The starting design is a 126-residue nanobody set against sorting nexin-3 (SNX24) from Vairimorpha, or possibly one domain of it. Every structure and binding effect described here is a computational prediction, not a measurement.

Target: MHLLKEEIIEGYISGSKCVSNSYTVYEIIIVTNIPNMKNHQVIYKRYSEFRDLHEQVKKEIKELPTFPKKKFWKLKEEIIKERILRFNFYIKYLCMLITKKEINEECKERILKFIRK

Starting nanobody: QVQLQESGGGLVQAGGSLRLSCAASGSIFSIGIMGWYRQAPGKEREFVAGIAPSGLPFYADSVKGRFTISRDNAKNTVYLQMNSLKPEDTAVYYCAVQGELVYNPATGSFRYYKYWGQGTQVTVSS

Predicted structure:
Amino acid sequence: MHLLKEEIIEGYISGSKCVSNSYTVYEIIIVTNIPNMKNHQVIYKRYSEFRDLHEQVKKEIKELPTFPKKKFWKLKEEIIKERILRFNFYIKYLCMLITKKEINEECKERILKFIRK
Amino acid sequence: QVQLQESGGGLVQAGGSLRLSCAASGSIFSIGIMGWYRQAPGKEREFVAGIAPSGLPFYADSVKGRFTISRDNAKNTVYLQMNSLKPEDTAVYYCAVQGELVYNPATGSFRYYKYWGQGTQVTVSS
Repeated sequence: MHLLKEEIIEGYISGSKCVSNSYTVYEIIIVTNIPNMKNHQVIYKRYSEFRDLHEQVKKEIKELPTFPKKKFWKLKEEIIKERILRFNFYIKYLCMLITKKEINEECKERILKFIRK
Repeated sequence: QVQLQESGGGLVQAGGSLRLSCAASGSIFSIGIMGWYRQAPGKEREFVAGIAPSGLPFYADSVKGRFTISRDNAKNTVYLQMNSLKPEDTAVYYCAVQGELVYNPATGSFRYYKYWGQGTQVTVSS
């Protein structure tokens, strides 16, 4: 019996942590069957790391979600909640593009490098 | 509110098999990652297996190749097939599902709430 198995990657924000009264990291769960990757991993990324990824991919991905901007007027809790929701959609979208093979190999590797520590 | 009911636990000889079920009922607004955890006496609760919304499974190293997680979305049920059981697998097994996003003001952190079942005992005798 011969089964064809599609390569799938999924990513989700599972929460946030405050690091030493300094900054917030967003917890990302990654589940995948891509060869040479862990099937399940938890990674931590801060806002600036998401910003750097966005800058690396924005030229090559035509329909990106709006990236969250700095907000000085909102409570810290409100900013973090908004970023969780926005980064969750952002990471899910990028993972969907990889799964559906809707981006070139170079852009795919930039996203996977972000996921790899 | 979500209610989880585990079943299928029991006493089994080493090398044997059991199949656990976890039925979810109540107001289920989101189908996220579902999973199984276990807790042996005097030990912390530990992760066993999880399953993503796509159906993609993932496992703790200690159970890989022996345990299989699956889900039936129509029945809101997750299963854990446990083969080649060892005495070290003896524990109370808990089902868990992801719930709502919750803020903890003491830590300044957000985390998804986790609904837990009441547990089912698995005992593996040598």

Numbering is sequential along each chain. The binder's CDR1 and CDR2 loops cover the target's strands: I33 and P53 meet target Y12, S54 hydrogen-bonds to target E10, and A52, L56 and F58 surround target V31. In CDR3, F110 pairs backbones with target S16 and leans against the target's helical residues E77, I80, K81 and I84, with binder L101 and Y103 alongside.

What happens with L to N at position 101, S to K at 109 and R to G at 111? Predicted affinity holds about level. The binder loses its nonpolar contact with target I84, a hydrogen bond to S16 and a salt bridge to E27. The pose shifts, and a new salt bridge from binder E100 to target K92 may compensate. The starting design remains the running best.

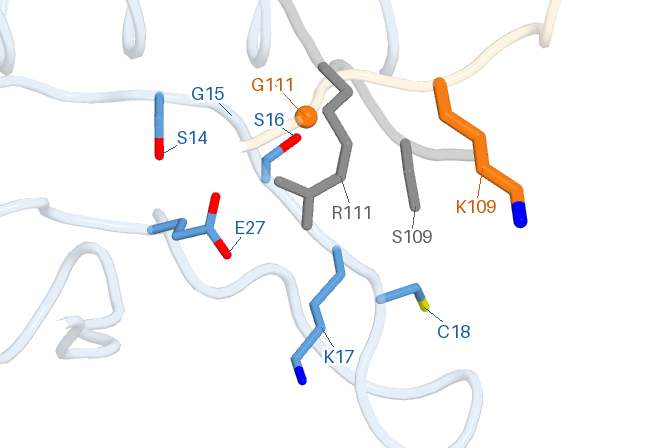
R to G at 111 and S to K at 109 near target S16, K17 and E27, with old side chains gray, new ones orange and target residues blue. The close-ups each come from a single predicted structure, whose polar contacts are dashed; the text goes by what most predictions agree on, which may be fewer bonds.

How about I to Y at position 33 with Y to K at 103? Computed binding goes down. Binder I33 ordinarily touches target Y12 and I29, and Y103 lies against target E77. Lysine might seem a natural partner for that glutamate, but the mutant cannot be placed reliably and is dropped.

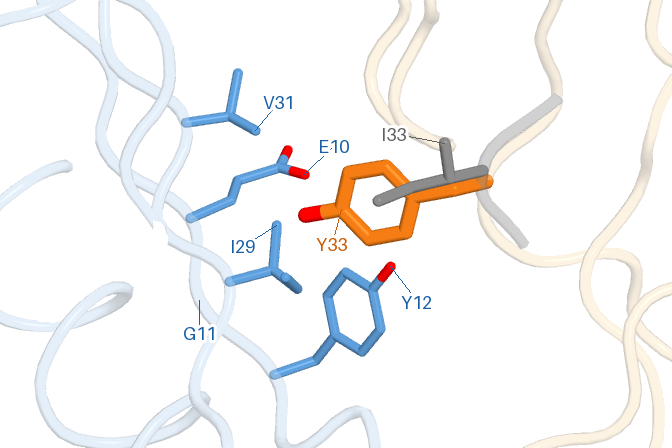
I to Y at 33 beside target Y12, I29 and V31.

What of I to T at position 33, Y to H at 103 and F to L at 110? Predicted affinity falls sharply, and the pose is uncertain. All three side chains shrink, which may leave gaps against target Y12 and the helical patch.

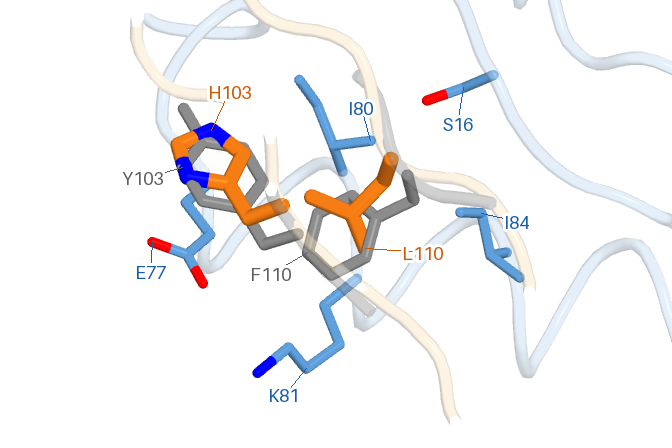
F to L at 110 and Y to H at 103 near target E77, I80, K81 and I84.

Does S to K at position 54 with F to Q at 110 make a difference? Computed binding scarcely moves. Binder K54 trades a side-chain hydrogen bond to target E10 for packing. Q110 keeps the backbone pairing with target S16, still reaches I80, K81 and I84, and hydrogen-bonds to the E77 backbone, so a ring seems dispensable here. Neither mutation is kept.

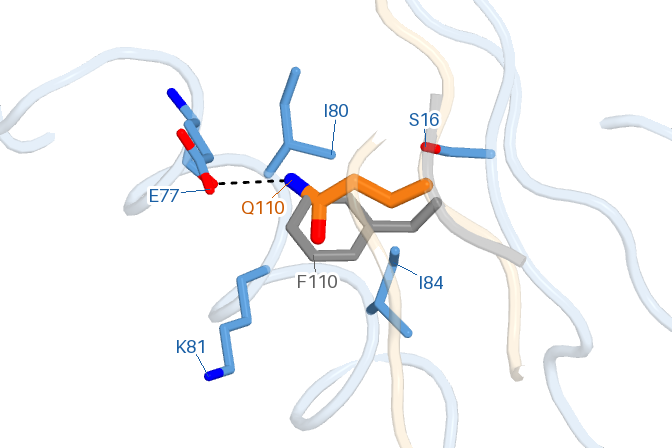
F to Q at 110 among target S16, E77, I80 and I84.

And Q to R at position 98 with F to Y at 110? The pair is predicted to improve binding and becomes the running best. Binder Y110 retains the phenylalanine's contacts and adds a hydrogen bond to the target's E77 backbone, as its hydroxyl allows. R98 only grazes target Y12 and I13. The tyrosine offers the clearer explanation, though it is not tested alone.

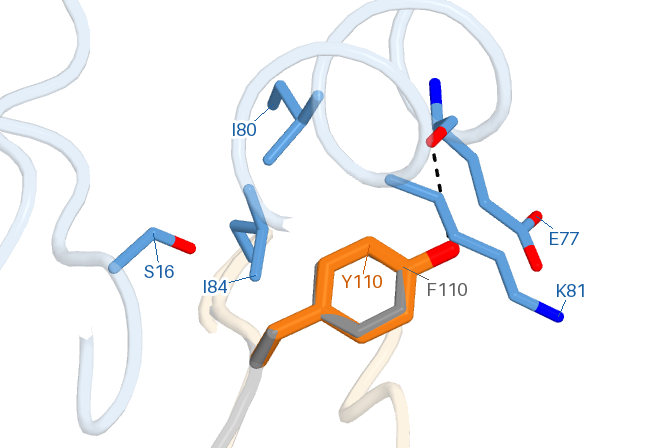
F to Y at 110 among target S16, E77, I80 and I84.

What follows from P to R at position 105 and Y back to F at 110? Predicted affinity is about the same. Binder R105 forms a salt bridge to target E77 where proline made no lasting contact, while F110 gives up the hydrogen bond to that residue's backbone. Gain and loss may cancel, and the running best stands.

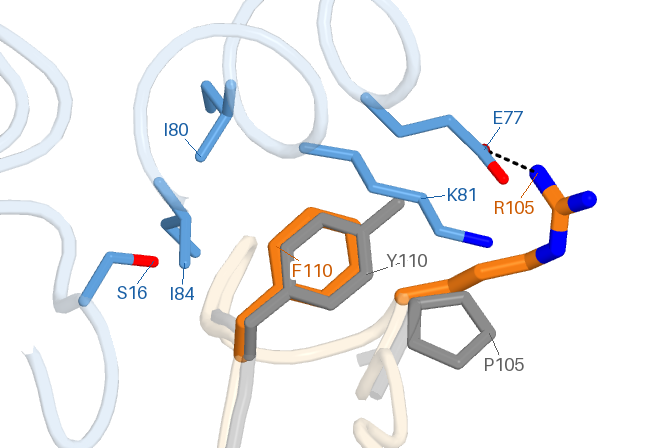
Y to F at 110 and P to R at 105 near target E77 and K81.

How does a mutant with S to R at position 30, S to Y at 54 and F to Y at 58 fare? Computed binding goes up, and all three carry forward. Binder Y54 loses the serine's side-chain hydrogen bond but rests against target E10 and K92, while the backbones of binder G55 and L56 gain hydrogen bonds to E10. Y58 still covers target V31 and H40, and R30 stays clear of the target. A closer CDR2 fit may explain the gain.

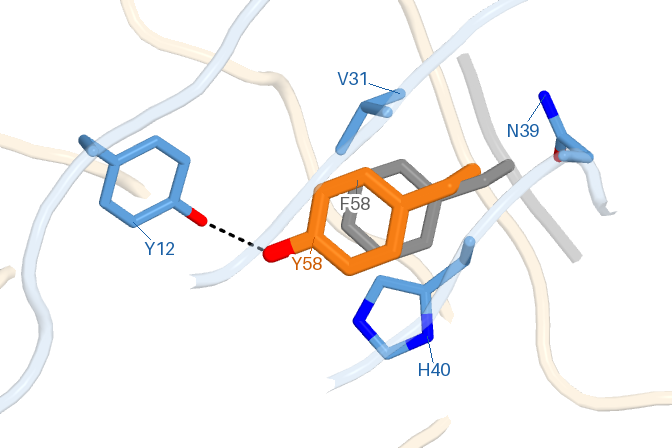
F to Y at 58 beside target V31, N39 and H40.

What about Y to W at position 103 and S to P at 109? The pair is computed to be strongly unfavorable, with no dependable pose. Tryptophan enlarges the ring beside target E77, and proline constrains the backbone just before binder Y110 pairs with target S16. Either could disturb CDR3.

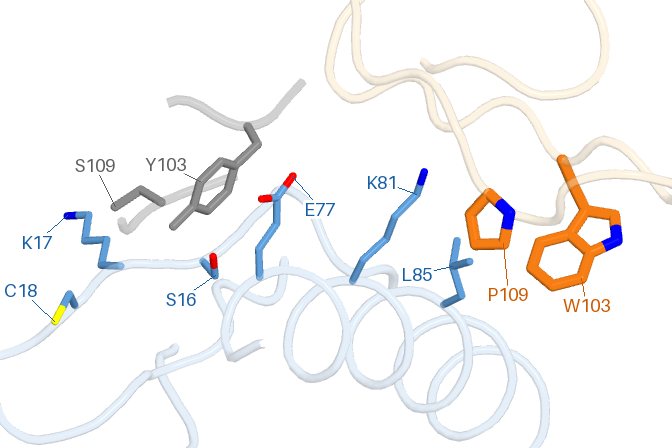
S to P at 109 and Y to W at 103, overlaid on the earlier pose near target S16, C18 and E77.

Do G to A at position 108 and S to E at 109 matter? Predicted affinity is essentially unchanged. Binder A108, like the glycine, only brushes target C18 and I80. E109 turns glancing contacts into packing with target S16 and K17 and a hydrogen bond to the C18 backbone. These additions bring no evident benefit and are not kept.

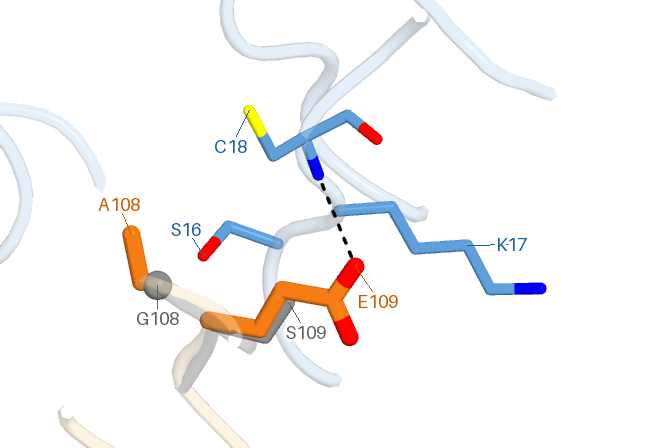
S to E at 109 and G to A at 108 beside target S16, K17 and C18.

What comes of L to R at position 56, L to M at 101 and R to G at 111? Computed binding drops steeply, and the pose is unresolved. Binder L56 normally nestles among target I8, E10, V31 and T32, a partly nonpolar patch that may not suit arginine. Since an earlier mutant tolerated changes at 101 and 111, position 56 is the likeliest suspect.

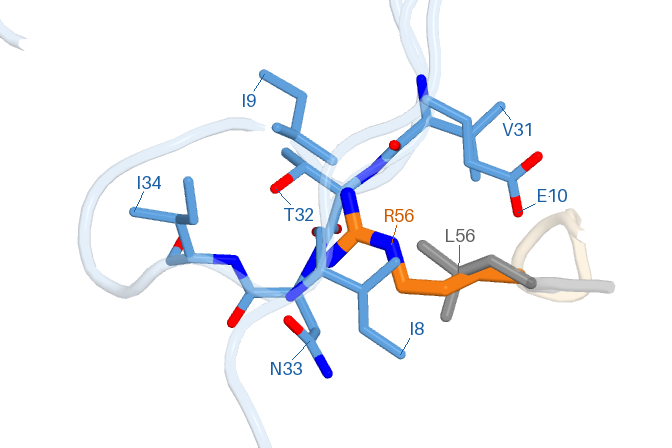
L to R at 56, overlaid on the earlier pose near target I8, E10 and V31.

How do Y to R at position 58, L to D at 101 and T to A at 107 play out? They are predicted to impair binding severely, and no reliable pose emerges. Charges replace the binder's ring over target V31 and H40 and its leucine against I84, and burying them is probably costly. T107 had only slight contact with target C18.

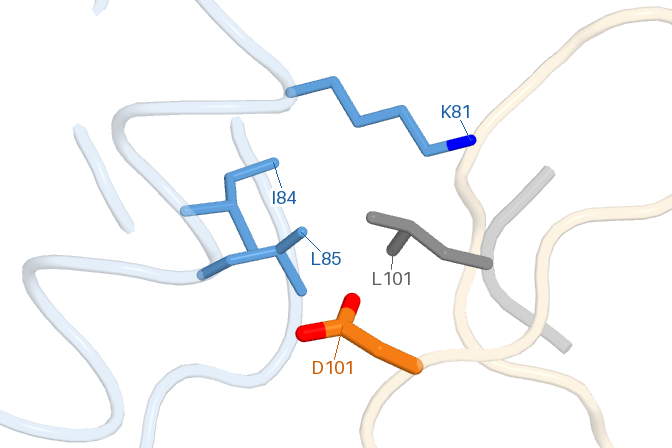
L to D at 101, overlaid on the earlier pose near target K81, I84 and L85.

What if the mutations are A to F at position 52 and Y to N at 110? Predicted affinity is much lower, and the binder's placement is in doubt. Phenylalanine may crowd target E10 and V31, where alanine sat. Asparagine, shorter than the glutamine tolerated earlier, may fail to span the helical patch.

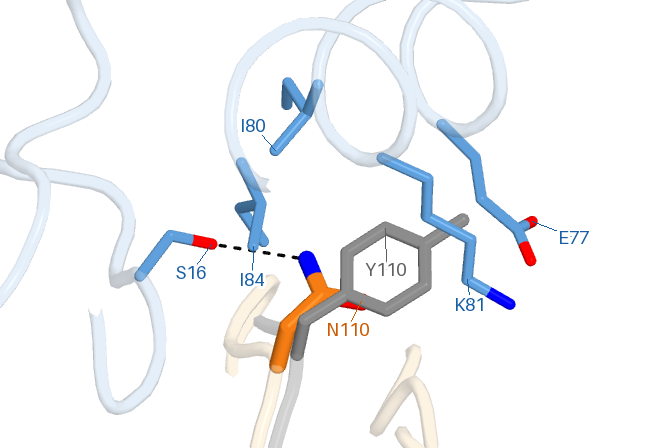
Y to N at 110 among target S16, E77, I80 and I84.

Where do Y to R at position 103 and R to P at 111 lead? Computed binding goes far down. Binder R103 fails to engage target E77 as the tyrosine did, and P111 loses the salt bridge to E27. Neighboring Y110 also loses hydrogen bonds to target S16 and E77 and its contact with I84, suggesting a distorted loop.

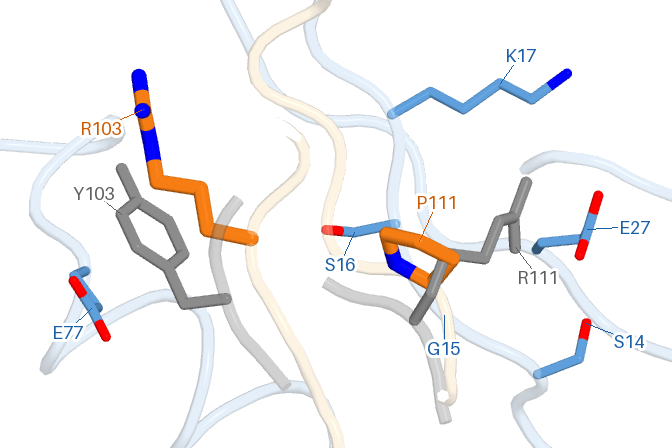
R to P at 111 and Y to R at 103 near target S16, E27 and E77.

What results from A to L at position 52 and Y back to S at 54? Predicted affinity rises, making this mutant the running best. Binder L52 reaches target Y12 as well as E10 and V31, perhaps filling space more comfortably than phenylalanine could. S54 regains its side-chain hydrogen bond to E10. Binder P53 leaves Y12 and CDR2's backbone bonds to E10 disappear, but the backbones of P57 and Y59 now bond to target N39.

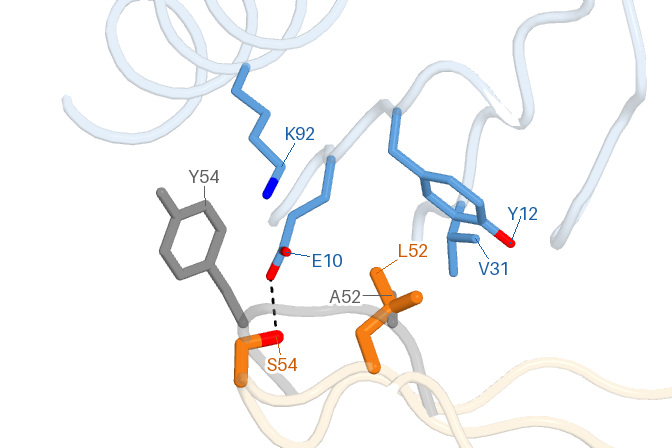
A to L at 52 and Y to S at 54 near target E10, Y12 and V31.

How about I to F at position 33, R to N at 98 and Y to I at 103? Predicted affinity falls a long way. Binder F33 and I103 only skim target Y12 and E77, where their predecessors made firm contact, and N98 remains marginal. Binder Y59 also loses its bond to target N39, and the few gains elsewhere apparently do not compensate.

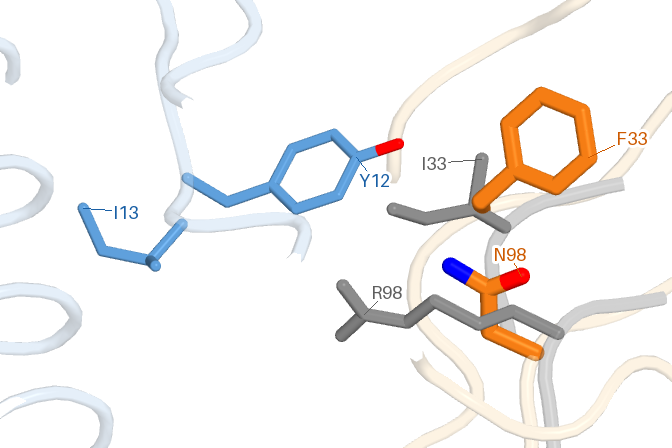
R to N at 98 and I to F at 33 beside target Y12 and I13.

The best design overall carries R30, L52, Y58, R98 and Y110. Its predicted affinity is far higher than the starting design's, and its interface is modelled with confidence.

Final nanobody: QVQLQESGGGLVQAGGSLRLSCAASGSIFRIGIMGWYRQAPGKEREFVAGILPSGLPYYADSVKGRFTISRDNAKNTVYLQMNSLKPEDTAVYYCAVRGELVYNPATGSYRYYKYWGQGTQVTVSS

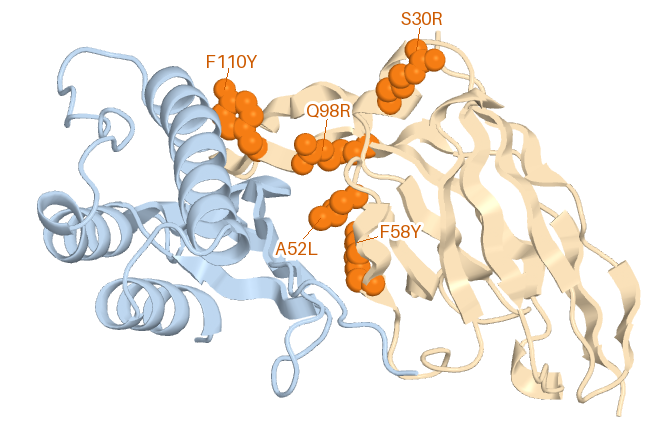
The final complex, with the target pale blue, the binder pale orange and side chains that differ from the start as orange spheres.

The predictions favor a binder that holds two patches. Over the target's strands, they favor aliphatic side chains at binder positions 33, 52 and 56 against E10, Y12 and V31, and a ring at 58 over V31 and H40. Position 54 is more permissive, with serine's hydrogen bond to E10 one good option.

At the helical patch, they favor a long side chain at 110, with tyrosine supplying both packing and a hydrogen bond while its backbone pairs with target S16. Leucine at 101 suits target I84, though it appears replaceable. Tyrosine at 103 is worth keeping: every mutant that changes it fares worse, including all those that alter I33, so those two effects cannot be separated.

The predictions argue against prolines flanking 110, shorter side chains at 110, a bulky ring at 52, and charges at 56, 58, 101 or 103. Each of these appears only alongside other mutations, so the warnings remain inferences.